Client: Let's start from the two sequences. The target is a CHRD domain-containing protein from Armatimonadota, possibly just one domain of it: MKSLYKHIGLLIGTAFFVGSTQAVLYTFSDPIDGLQEVPPNASPGSGTAFGTYDSSTMTLSIGTSASGLLGPVTAAHIHGPAVPGVSAGVVFPLSGATGSTSYSSADVFVLTPTHEAAFLGGLWYVNIHSSVFPGGEIRGQLHPVPVPEPGTMVALLLGAGIAARRRRK
The binder is a minibinder of 72 residues, and this is its starting sequence: DEELEKVLEKVLEFYEERLRQYKQFLEFFAKNPNSPKAKIMRKRMRKVFKRAYESLKAAIEVIEELLKEENQ

Co-folded model of the target and the binder:
């Protein structure tokens, strides 16, 4: 019994990972702050990048919200491909209004296969630029998480339960 | 018993985070009026969170059935 549920726990963890490589739908909600900048800075500005991705239509829906920046916002972008601590070029501009120490945007983008690989691989980040930090005041790396299909989850959990019963015999 | 309850906890934690994100999405769009882009984005995001709810419901039903079999 005890080892059975350890295997089920591993299977569920594996299903979320496998779902990431084969999933259709994803969510994300990631912090934006100065500590993620290159170089890191002590900006009191903070925010969130959040949204969803649908791989069947290759459509990214992204909202950003930030406040408390030291300078007025001059631009905001999605950048990549880059790991945390590395800078990369602009992929998409974000559509929010500039000129305030707060920022809000809502955007829908259609991705190419190359875009999708980088985004799902965690290589995209949001960057909000200000007059005090022209190269970027706050940064947020994006980490999409798959939403397993109901049928996939059922099949994996039932399969684990059946396999566990066979092992007890 | 304890391991299956831990599995249930992980499943619930995953979907609880999805609910928190859905609340964040609703709060964001309450502040941003019904522009055509916002309407499209709201519809697309709602589809994803509805799917997350359906997946959670299915997972809980299976885990509850497995728990009943364990207690027999």
């Amino acid at each position: 019994m005890k080892s059975l549920y350890k295997h089920i726990g591993l299977l569920i963890g594996t299903a979320f990972f496998v779902g990431s490589t084969q999933a259709v739908l994803y969510t994300f909600s990631d912090p934006i702050d100065g500590l993620q900048e290159v170089p890191p800075n002590a900006s009191p500005g903070s925010g969130t990048a959040f949204g969803t991705y649908d791989s069947s239509t290759m459509t990214l829906s992204i909202g950003t919200s930030a406040s408390g920046l030291l300078g007025p916002v001059t631009a905001a972008h999605i950048h990549g491909p880059a790991v945390p601590g590395v800078s990369a070029g602009v992929v998409f501009p974000l559509s929010g209004a500039t000129g305030s120490t707060s920022y809000s945007s809502a955007d829908v983008f259609v991705l190419t296969p190359t875009h999708e690989a980088a985004f799902l691989g965690g290589l995209w980040y949001v960057n909000i630029h200000s007059s005090v930090f022209p190269g970027g005041e706050i940064r947020g790396q994006l980490h999409p998480v798959p939403v397993p299909e109901p049928g996939t989850m059922v099949a994996l959990l039932l399969g684990a339960g059946i396999a566990a019963r066979r092992r007890r015999k | 018993d304890e391991e299956l309850e831990k599995v249930l906890e992980k499943v619930l934690e995953f979907y609880e985070e999805r609910l928190r994100q859905y609340k964040q999405f609703l709060e964001f769009f309450a502040k941003n009026p019904n522009s055509p882009k916002a309407k499209i984005m709201r519809k697309r995001m709602r589809k994803v969170f509805k799917r997350a709810y359906e997946s959670l419901k299915a997972a809980i039903e299976v885990i509850e059935e497995l728990l009943k079999e364990e207690n027999q």
What does the site look like?

Consultant: The binder is two long helices joined by a short loop, and both helices lie against the target. On the target, the site combines strand residues from Leu25 to Ser29, Thr48 to Asp54, Thr59 to Thr64 and Ser104 to Val108 with a loop around Val145 to Glu149. Two target helices, one near each end of its chain, complete it. Much of this surface is greasy, but Asp54, Asp107 and Glu149 add negative charge. Binder Lys47, Lys37 and Arg51 form salt bridges with those three, in that order. Every structure and outcome here is computed by a structure prediction model, with no laboratory confirmation, so whether any of these designs really binds is unknown.

Client: First, M41Y together with M45N, both in helix 2. What do the methionines do beforehand?

Consultant: Met41 lies against target Ser61, Ile62, Ala106, Asp107 and Val108, while Met45 covers Phe50, Gly51, Thr52 and Ser61. The double mutant is a far poorer predicted binder, so the starting design remains the running best. The model finds no dependable placement for Tyr41 or Asn45. Making two greasy side chains more polar may suit this patch badly, but the pair can't be separated.

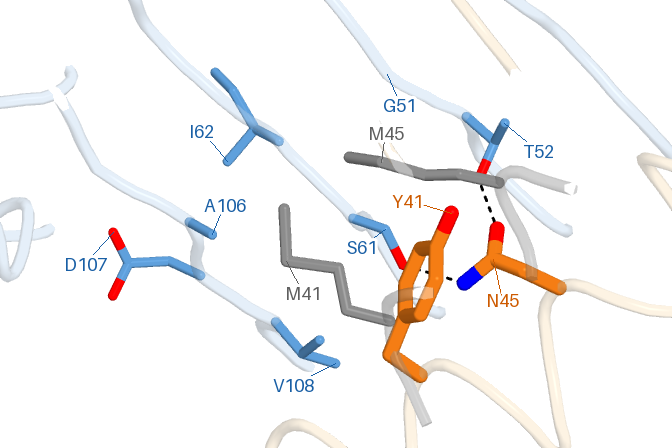
M41Y and M45N, with the old side chains gray, the new ones orange, and target residues including Gly51, Thr52, Ser61, Ile62 and Ala106 blue. Dashes in these pictures mark polar contacts in a single prediction; the text follows the consensus of the predictions, so the two can differ.

Client: Next is N32H, in the loop between the helices. Asn32 only grazes target Ser104. What does the substitution do?

Consultant: It is expected to help, and N32H becomes the running best. His32 hydrogen-bonds to Ser104 and also touches Ser105 and Ala106. The likely reason is size: the larger ring reaches more of the strand while still offering a polar group to the serine.

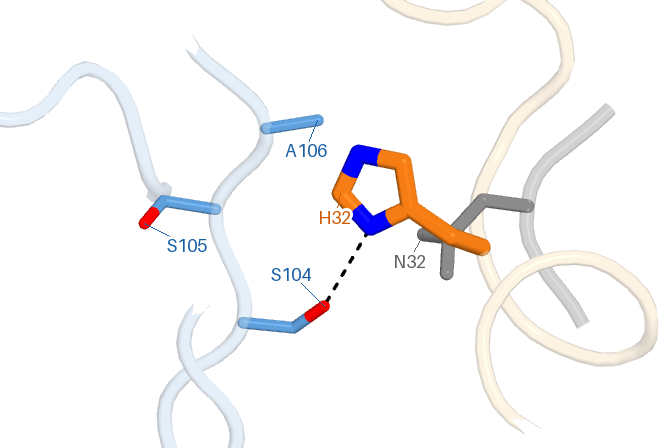
N32H beside target residues Ser104, Ser105 and Ala106.

Client: On top of that, M45A and I63L, both in helix 2. Met45 now touches target Phe50, Gly51 and Thr52, and Ile63 just reaches Leu157. How does the pair do?

Consultant: This mutant is a better predicted binder again, and both substitutions are carried forward with His32. Ala45 keeps only a marginal contact with Thr52, but binder Phe25 now rests on Phe50 and Gly51, and Leu63 makes a fuller contact with Leu157. Perhaps the smaller Ala45 leaves room for Phe25. Nothing here shows which substitution matters more.

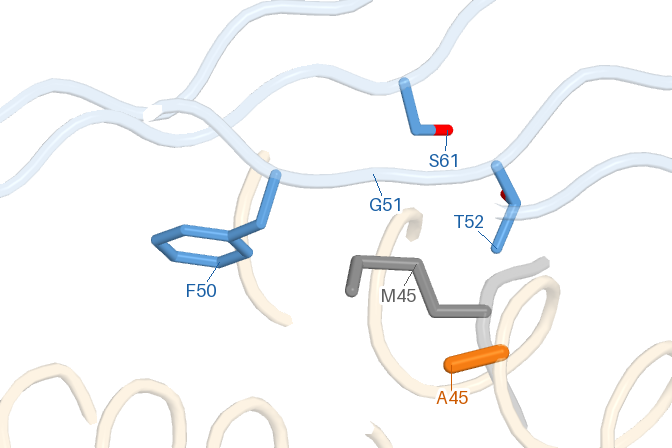
M45A with target residues Phe50, Gly51, Thr52 and Ser61.

Client: What about F14Y in helix 1? Phe14 sits against target Val145 and Pro148.

Consultant: The predictions see no real difference, so the running best stays. Tyr14 still touches Val145, adds Ile12, and hydrogen-bonds to the backbone of Pro146. It keeps the aromatic ring, which probably explains why so little changes.

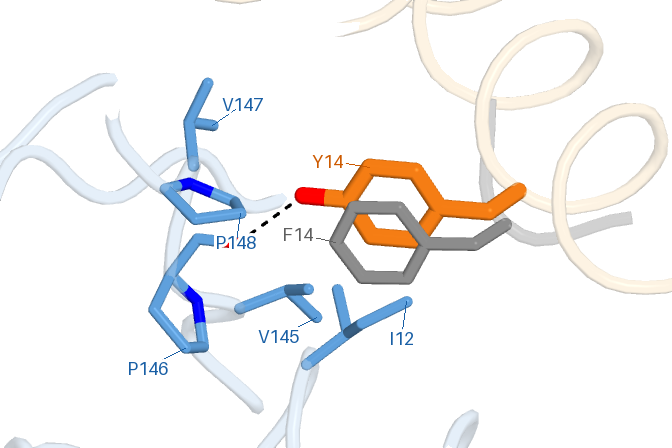
F14Y with target residues Ile12, Val145, Pro146, Val147 and Pro148.

Client: And K6E, near the start of helix 1? That reverses a charge.

Consultant: Lys6 has no steady contact with the target to lose. The mutant comes out level with the running best, which is kept. Glu6 merely brushes target Tyr5. A side chain so loosely engaged would be expected to matter little, whatever its charge.

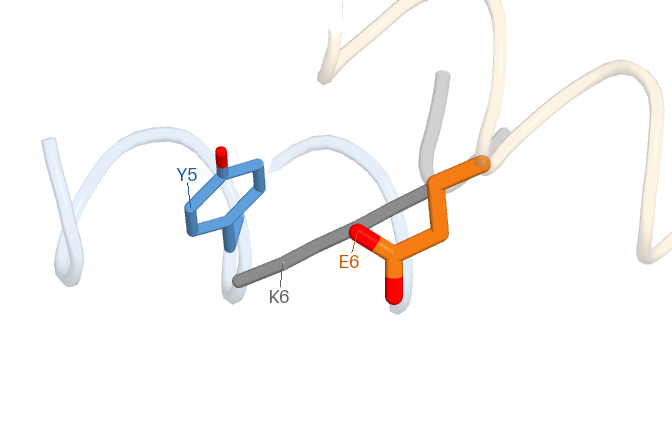
K6E with target residue Tyr5.

Client: Then Q21R, midway along helix 1. Gln21 hydrogen-bonds to target Thr27 and lies on Ser29. Does arginine work there?

Consultant: It is expected to hurt badly, and the running best is unchanged. The model can't place the mutant with confidence, so no new contacts can be read from it. Arginine is longer and charged, and a spot that suits a neutral glutamine may not accommodate that.

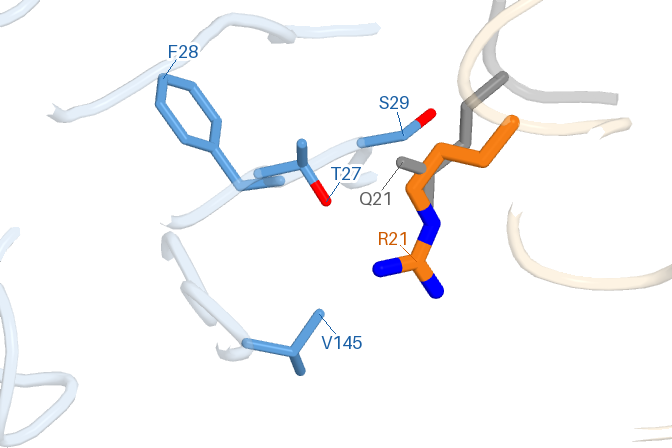
Q21R with target residues Thr27, Phe28, Ser29 and Val145.

Client: One turn further along helix 1, Q24Y. The glutamine hydrogen-bonds to target Ser29. What happens with an aromatic ring?

Consultant: The mutant is a poorer predicted binder and is not kept. Tyr24 loses the bond to Ser29 and leans on Thr48 and Phe50 instead. Those look like reasonable contacts, so they don't explain the drop; the ring's bulk is one possibility.

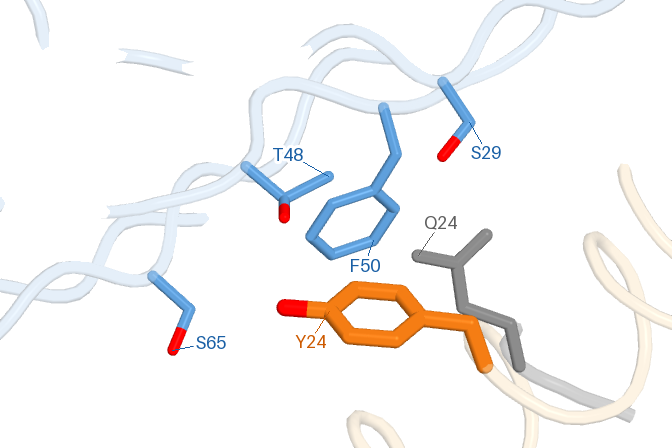
Q24Y with target residues Ser29, Thr48, Phe50 and Ser65.

Client: Now V7L and Q21R together in helix 1. Val7 touches target Tyr5 and Ile8, and Gln21 has its bond to Thr27 and its contact with Ser29.

Consultant: Predicted binding falls by a large margin, and the running best stands. This time the model does give a pose: Leu7 shifts to Leu157, while Arg21 hydrogen-bonds to the backbone of Thr27 and touches Phe28 and Ser29. The contacts don't account for so large a loss. Arg21 does equally badly without Leu7, so it is the likelier culprit, though V7L is never tested alone.

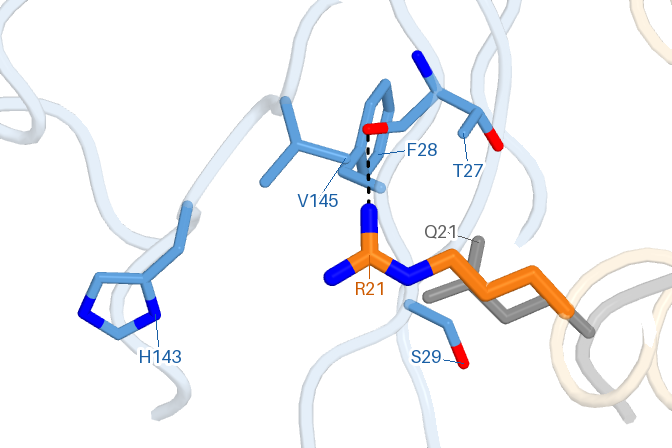
Q21R, from the mutant that also carries V7L, with target residues Thr27, Phe28, Ser29, His143 and Val145.

Client: K6E and F14Y in one mutant, then. Lys6 has no steady contact, and Phe14 covers Val145 and Pro148.

Consultant: Together they leave the prediction about where it was, so neither is adopted. Glu6 rests on target Tyr5. Tyr14 touches Phe16 and Val145 and again hydrogen-bonds to the backbone of Pro146. This agrees with each substitution on its own: the extra contacts bring no visible gain.

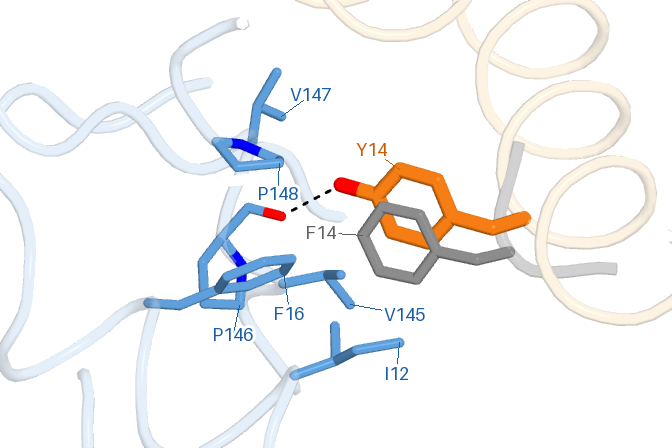
F14Y, from the mutant that also carries K6E, with target residues Ile12, Phe16, Val145, Pro146, Val147 and Pro148.

Client: F25Q in helix 1 with F49S in helix 2. What do those phenylalanines do?

Consultant: Phe25 lies over target Phe50 and Gly51, whereas Phe49 has only slight contact with Thr27. The double mutant is a far poorer predicted binder and is dropped. Neither new side chain gets a trustworthy position. Trading two large aromatic rings for small or polar groups probably strips away greasy surface, but how the damage divides between them is unknown.

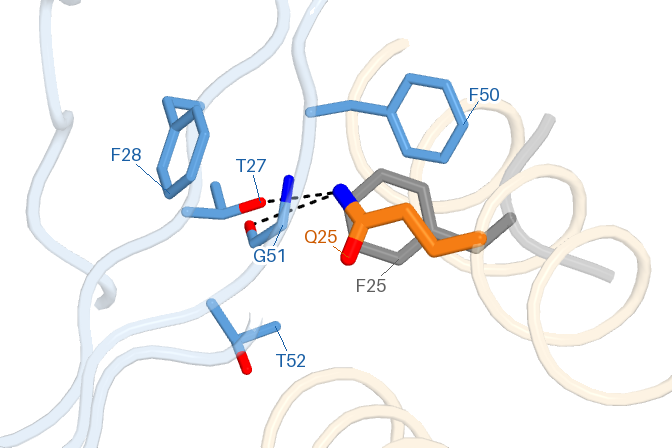
F25Q, from the mutant that also carries F49S, with target residues Thr27, Phe28, Phe50, Gly51 and Thr52.

Client: M41E, alone this time. Met41 now touches target Ser61, Ile62, Gly63 and Ala106.

Consultant: That is expected to hurt severely, and the running best holds. No reliable pose emerges for Glu41. A negative charge replaces a greasy side chain beside Ile62 and Ala106, with the acidic Asp107 close by, which is a likely enough cause.

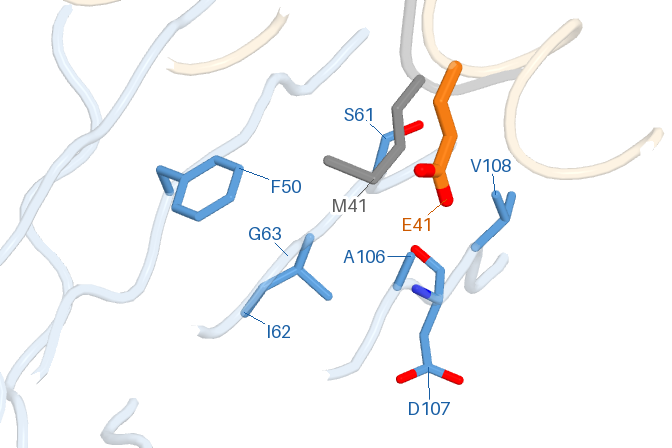
M41E with target residues including Phe50, Ser61, Ile62, Gly63, Ala106 and Asp107.

Client: Staying in helix 2, R44N and E54A. Arg44 hydrogen-bonds to target Ser61, and Glu54 only skims Pro150.

Consultant: This mutant is predicted to bind about as well as the running best, which therefore stays. Asn44 keeps a hydrogen bond to Ser61, and Ala54 skims Pro150 just as the glutamate does. With both contacts preserved, a flat result is unsurprising.

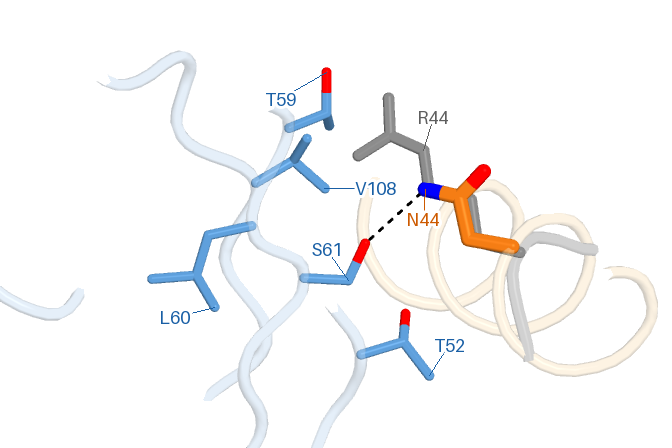
R44N, from the mutant that also carries E54A, with target residues Thr52, Thr59, Leu60, Ser61 and Val108.

Client: F14Y again, now with A59I in helix 2. Phe14 has its usual contacts, and Ala59 touches target Met153.

Consultant: Once more there is no clear change, and neither substitution is carried forward. Tyr14 touches Phe16, Val145 and Pro148 and hydrogen-bonds to the backbone of Pro146. Ile59 keeps Met153 and adds Ile12. Other contacts vanish, including Arg44's bond to Ser61, and these losses may offset the gains.

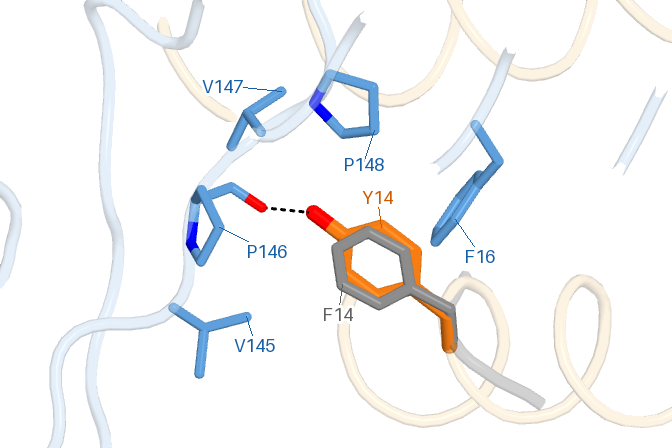
F14Y, from the mutant that also carries A59I, with the old binder laid onto the new pose and target residues Phe16, Val145, Pro146, Val147 and Pro148.

Client: V7A with R18Q, both in helix 1. Val7 sits on target Tyr5 and Ile8, and Arg18 lies against Thr27.

Consultant: It is a poorer predicted binder, so the running best is retained. Ala7 has no steady contact with the target, while Gln18 gains a hydrogen bond to Thr27. The lost greasy contact at position 7 is a plausible cause, but the two substitutions are only seen together.

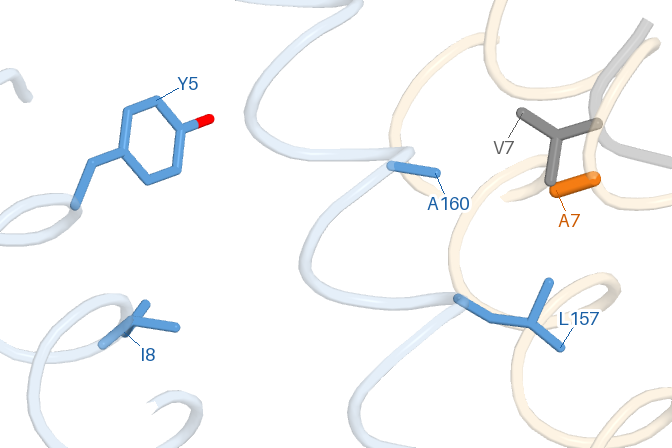
V7A, from the mutant that also carries R18Q, with target residues Tyr5, Ile8, Leu157 and Ala160.

Client: Back to position 45, with A45V. The alanine has only a faint contact with target Thr52. Does a slightly larger side chain do more?

Consultant: No, it is expected to hurt a great deal, and Ala45 stays. Val45 does gain a firmer contact with Thr52, but Arg44's bond to Ser61 and some contacts from Val48 and Arg51 disappear. The extra size may push the helix out of its preferred fit, though the contacts alone don't explain such a large drop.

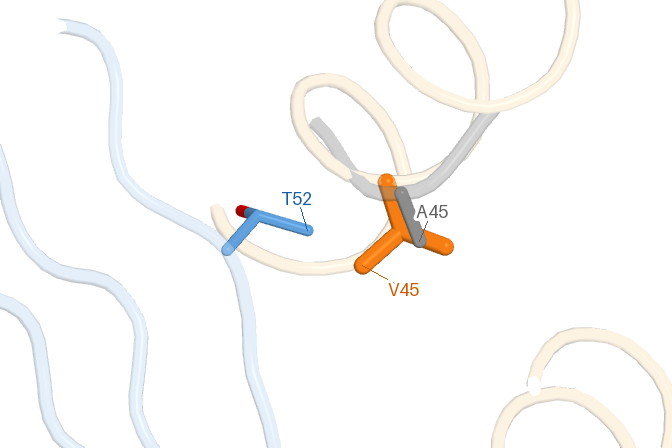
A45V with target residue Thr52.

Client: And I40K in helix 2? Ile40 rests on target Val108.

Consultant: The lysine makes a poorer predicted binder, and Ile40 is kept. Lys40 has only a trace of contact with Val108. A charged side chain is a weak match for a greasy valine. New hydrogen bonds from Arg18 to Thr27 and Arg20 to Ser29 don't make up for it.

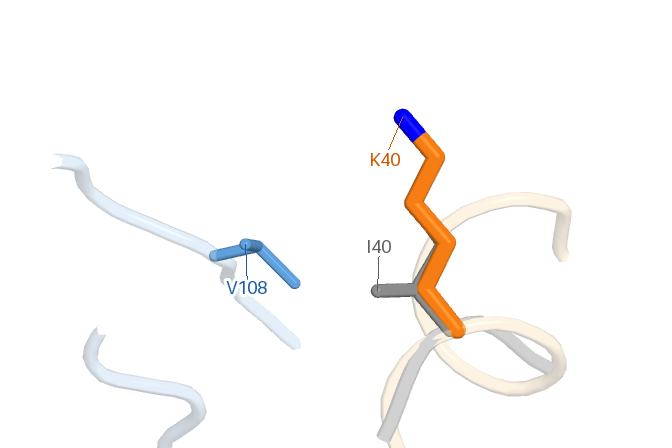
I40K with target residue Val108.

Client: A38K and K47E, again in helix 2. Ala38 hardly meets target Ala106, while Lys47 touches Leu25 and forms the salt bridge with Asp54.

Consultant: Predicted binding drops sharply, so neither is adopted. Lys38 has the same slight contact as before. Glu47 loses the salt bridge and retains only a hint of Leu25. Putting a negative charge near Asp54 likely turns attraction into repulsion, although A38K may contribute too.

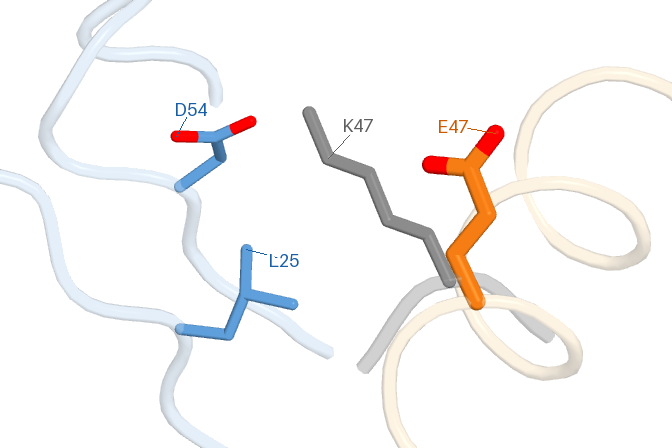
K47E, from the mutant that also carries A38K, with target residues Leu25 and Asp54.

Client: Finally for position 24, Q24L. That gives up a side chain that hydrogen-bonds to target Ser29.

Consultant: The result is essentially level, and the running best is not replaced. Leu24 loses the bond but settles on Phe50, a greasy contact that may compensate.

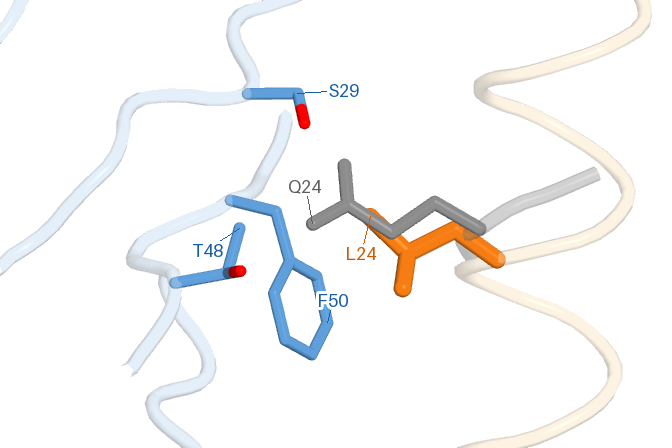
Q24L with target residues Ser29, Thr48 and Phe50.

Client: So which design ends up on top?

Consultant: The one carrying N32H, M45A and I63L, which is a far better predicted binder than the starting design. Its sequence is: DEELEKVLEKVLEFYEERLRQYKQFLEFFAKHPNSPKAKIMRKRARKVFKRAYESLKAAIEVLEELLKEENQ

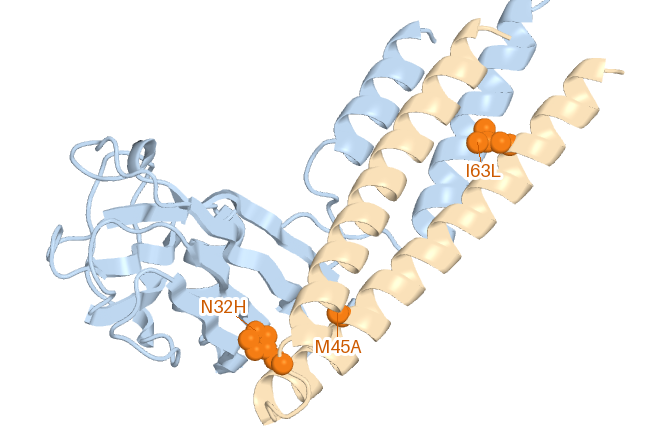
The whole final complex, with the target pale blue, the binder pale orange, and the side chains that differ from the start as orange spheres.

Client: What does this target want from a binder?

Consultant: The predictions favor a greasy core with well-placed charges around it. In helix 2, position 41 wants a greasy side chain such as methionine against Ile62 and Ala106, and glutamate is to be avoided. Position 40 favors isoleucine over lysine beside Val108. Position 45 favors alanine; valine is predicted to be much worse, and asparagine fares badly in a pair with M41Y. Position 47 appears to need a positive charge for Asp54, though its reversal is only tested alongside A38K. Lys37 and Arg51 pair with Asp107 and Glu149 in the same way but are never tested.

In helix 1, an aromatic residue at 25 looks important over Phe50, with the caution that F49S changes at the same time. Position 14 accepts phenylalanine or tyrosine. Position 21 favors glutamine, and arginine fails there twice. Position 24 accepts glutamine or leucine but not tyrosine. Valine at 7 looks useful, on evidence from pairs only.

In the loop, histidine at 32 suits the serines at 104 and 105. Leucine at 63 reaches Leu157, but its benefit can't be separated from that of Ala45. Lys6 tolerates a change to glutamate, and R44N with E54A is neutral, so those positions offer freedom rather than gain. A new contact is not a gain in itself: Val45 and Tyr24 both add some, and both are predicted to bind less well.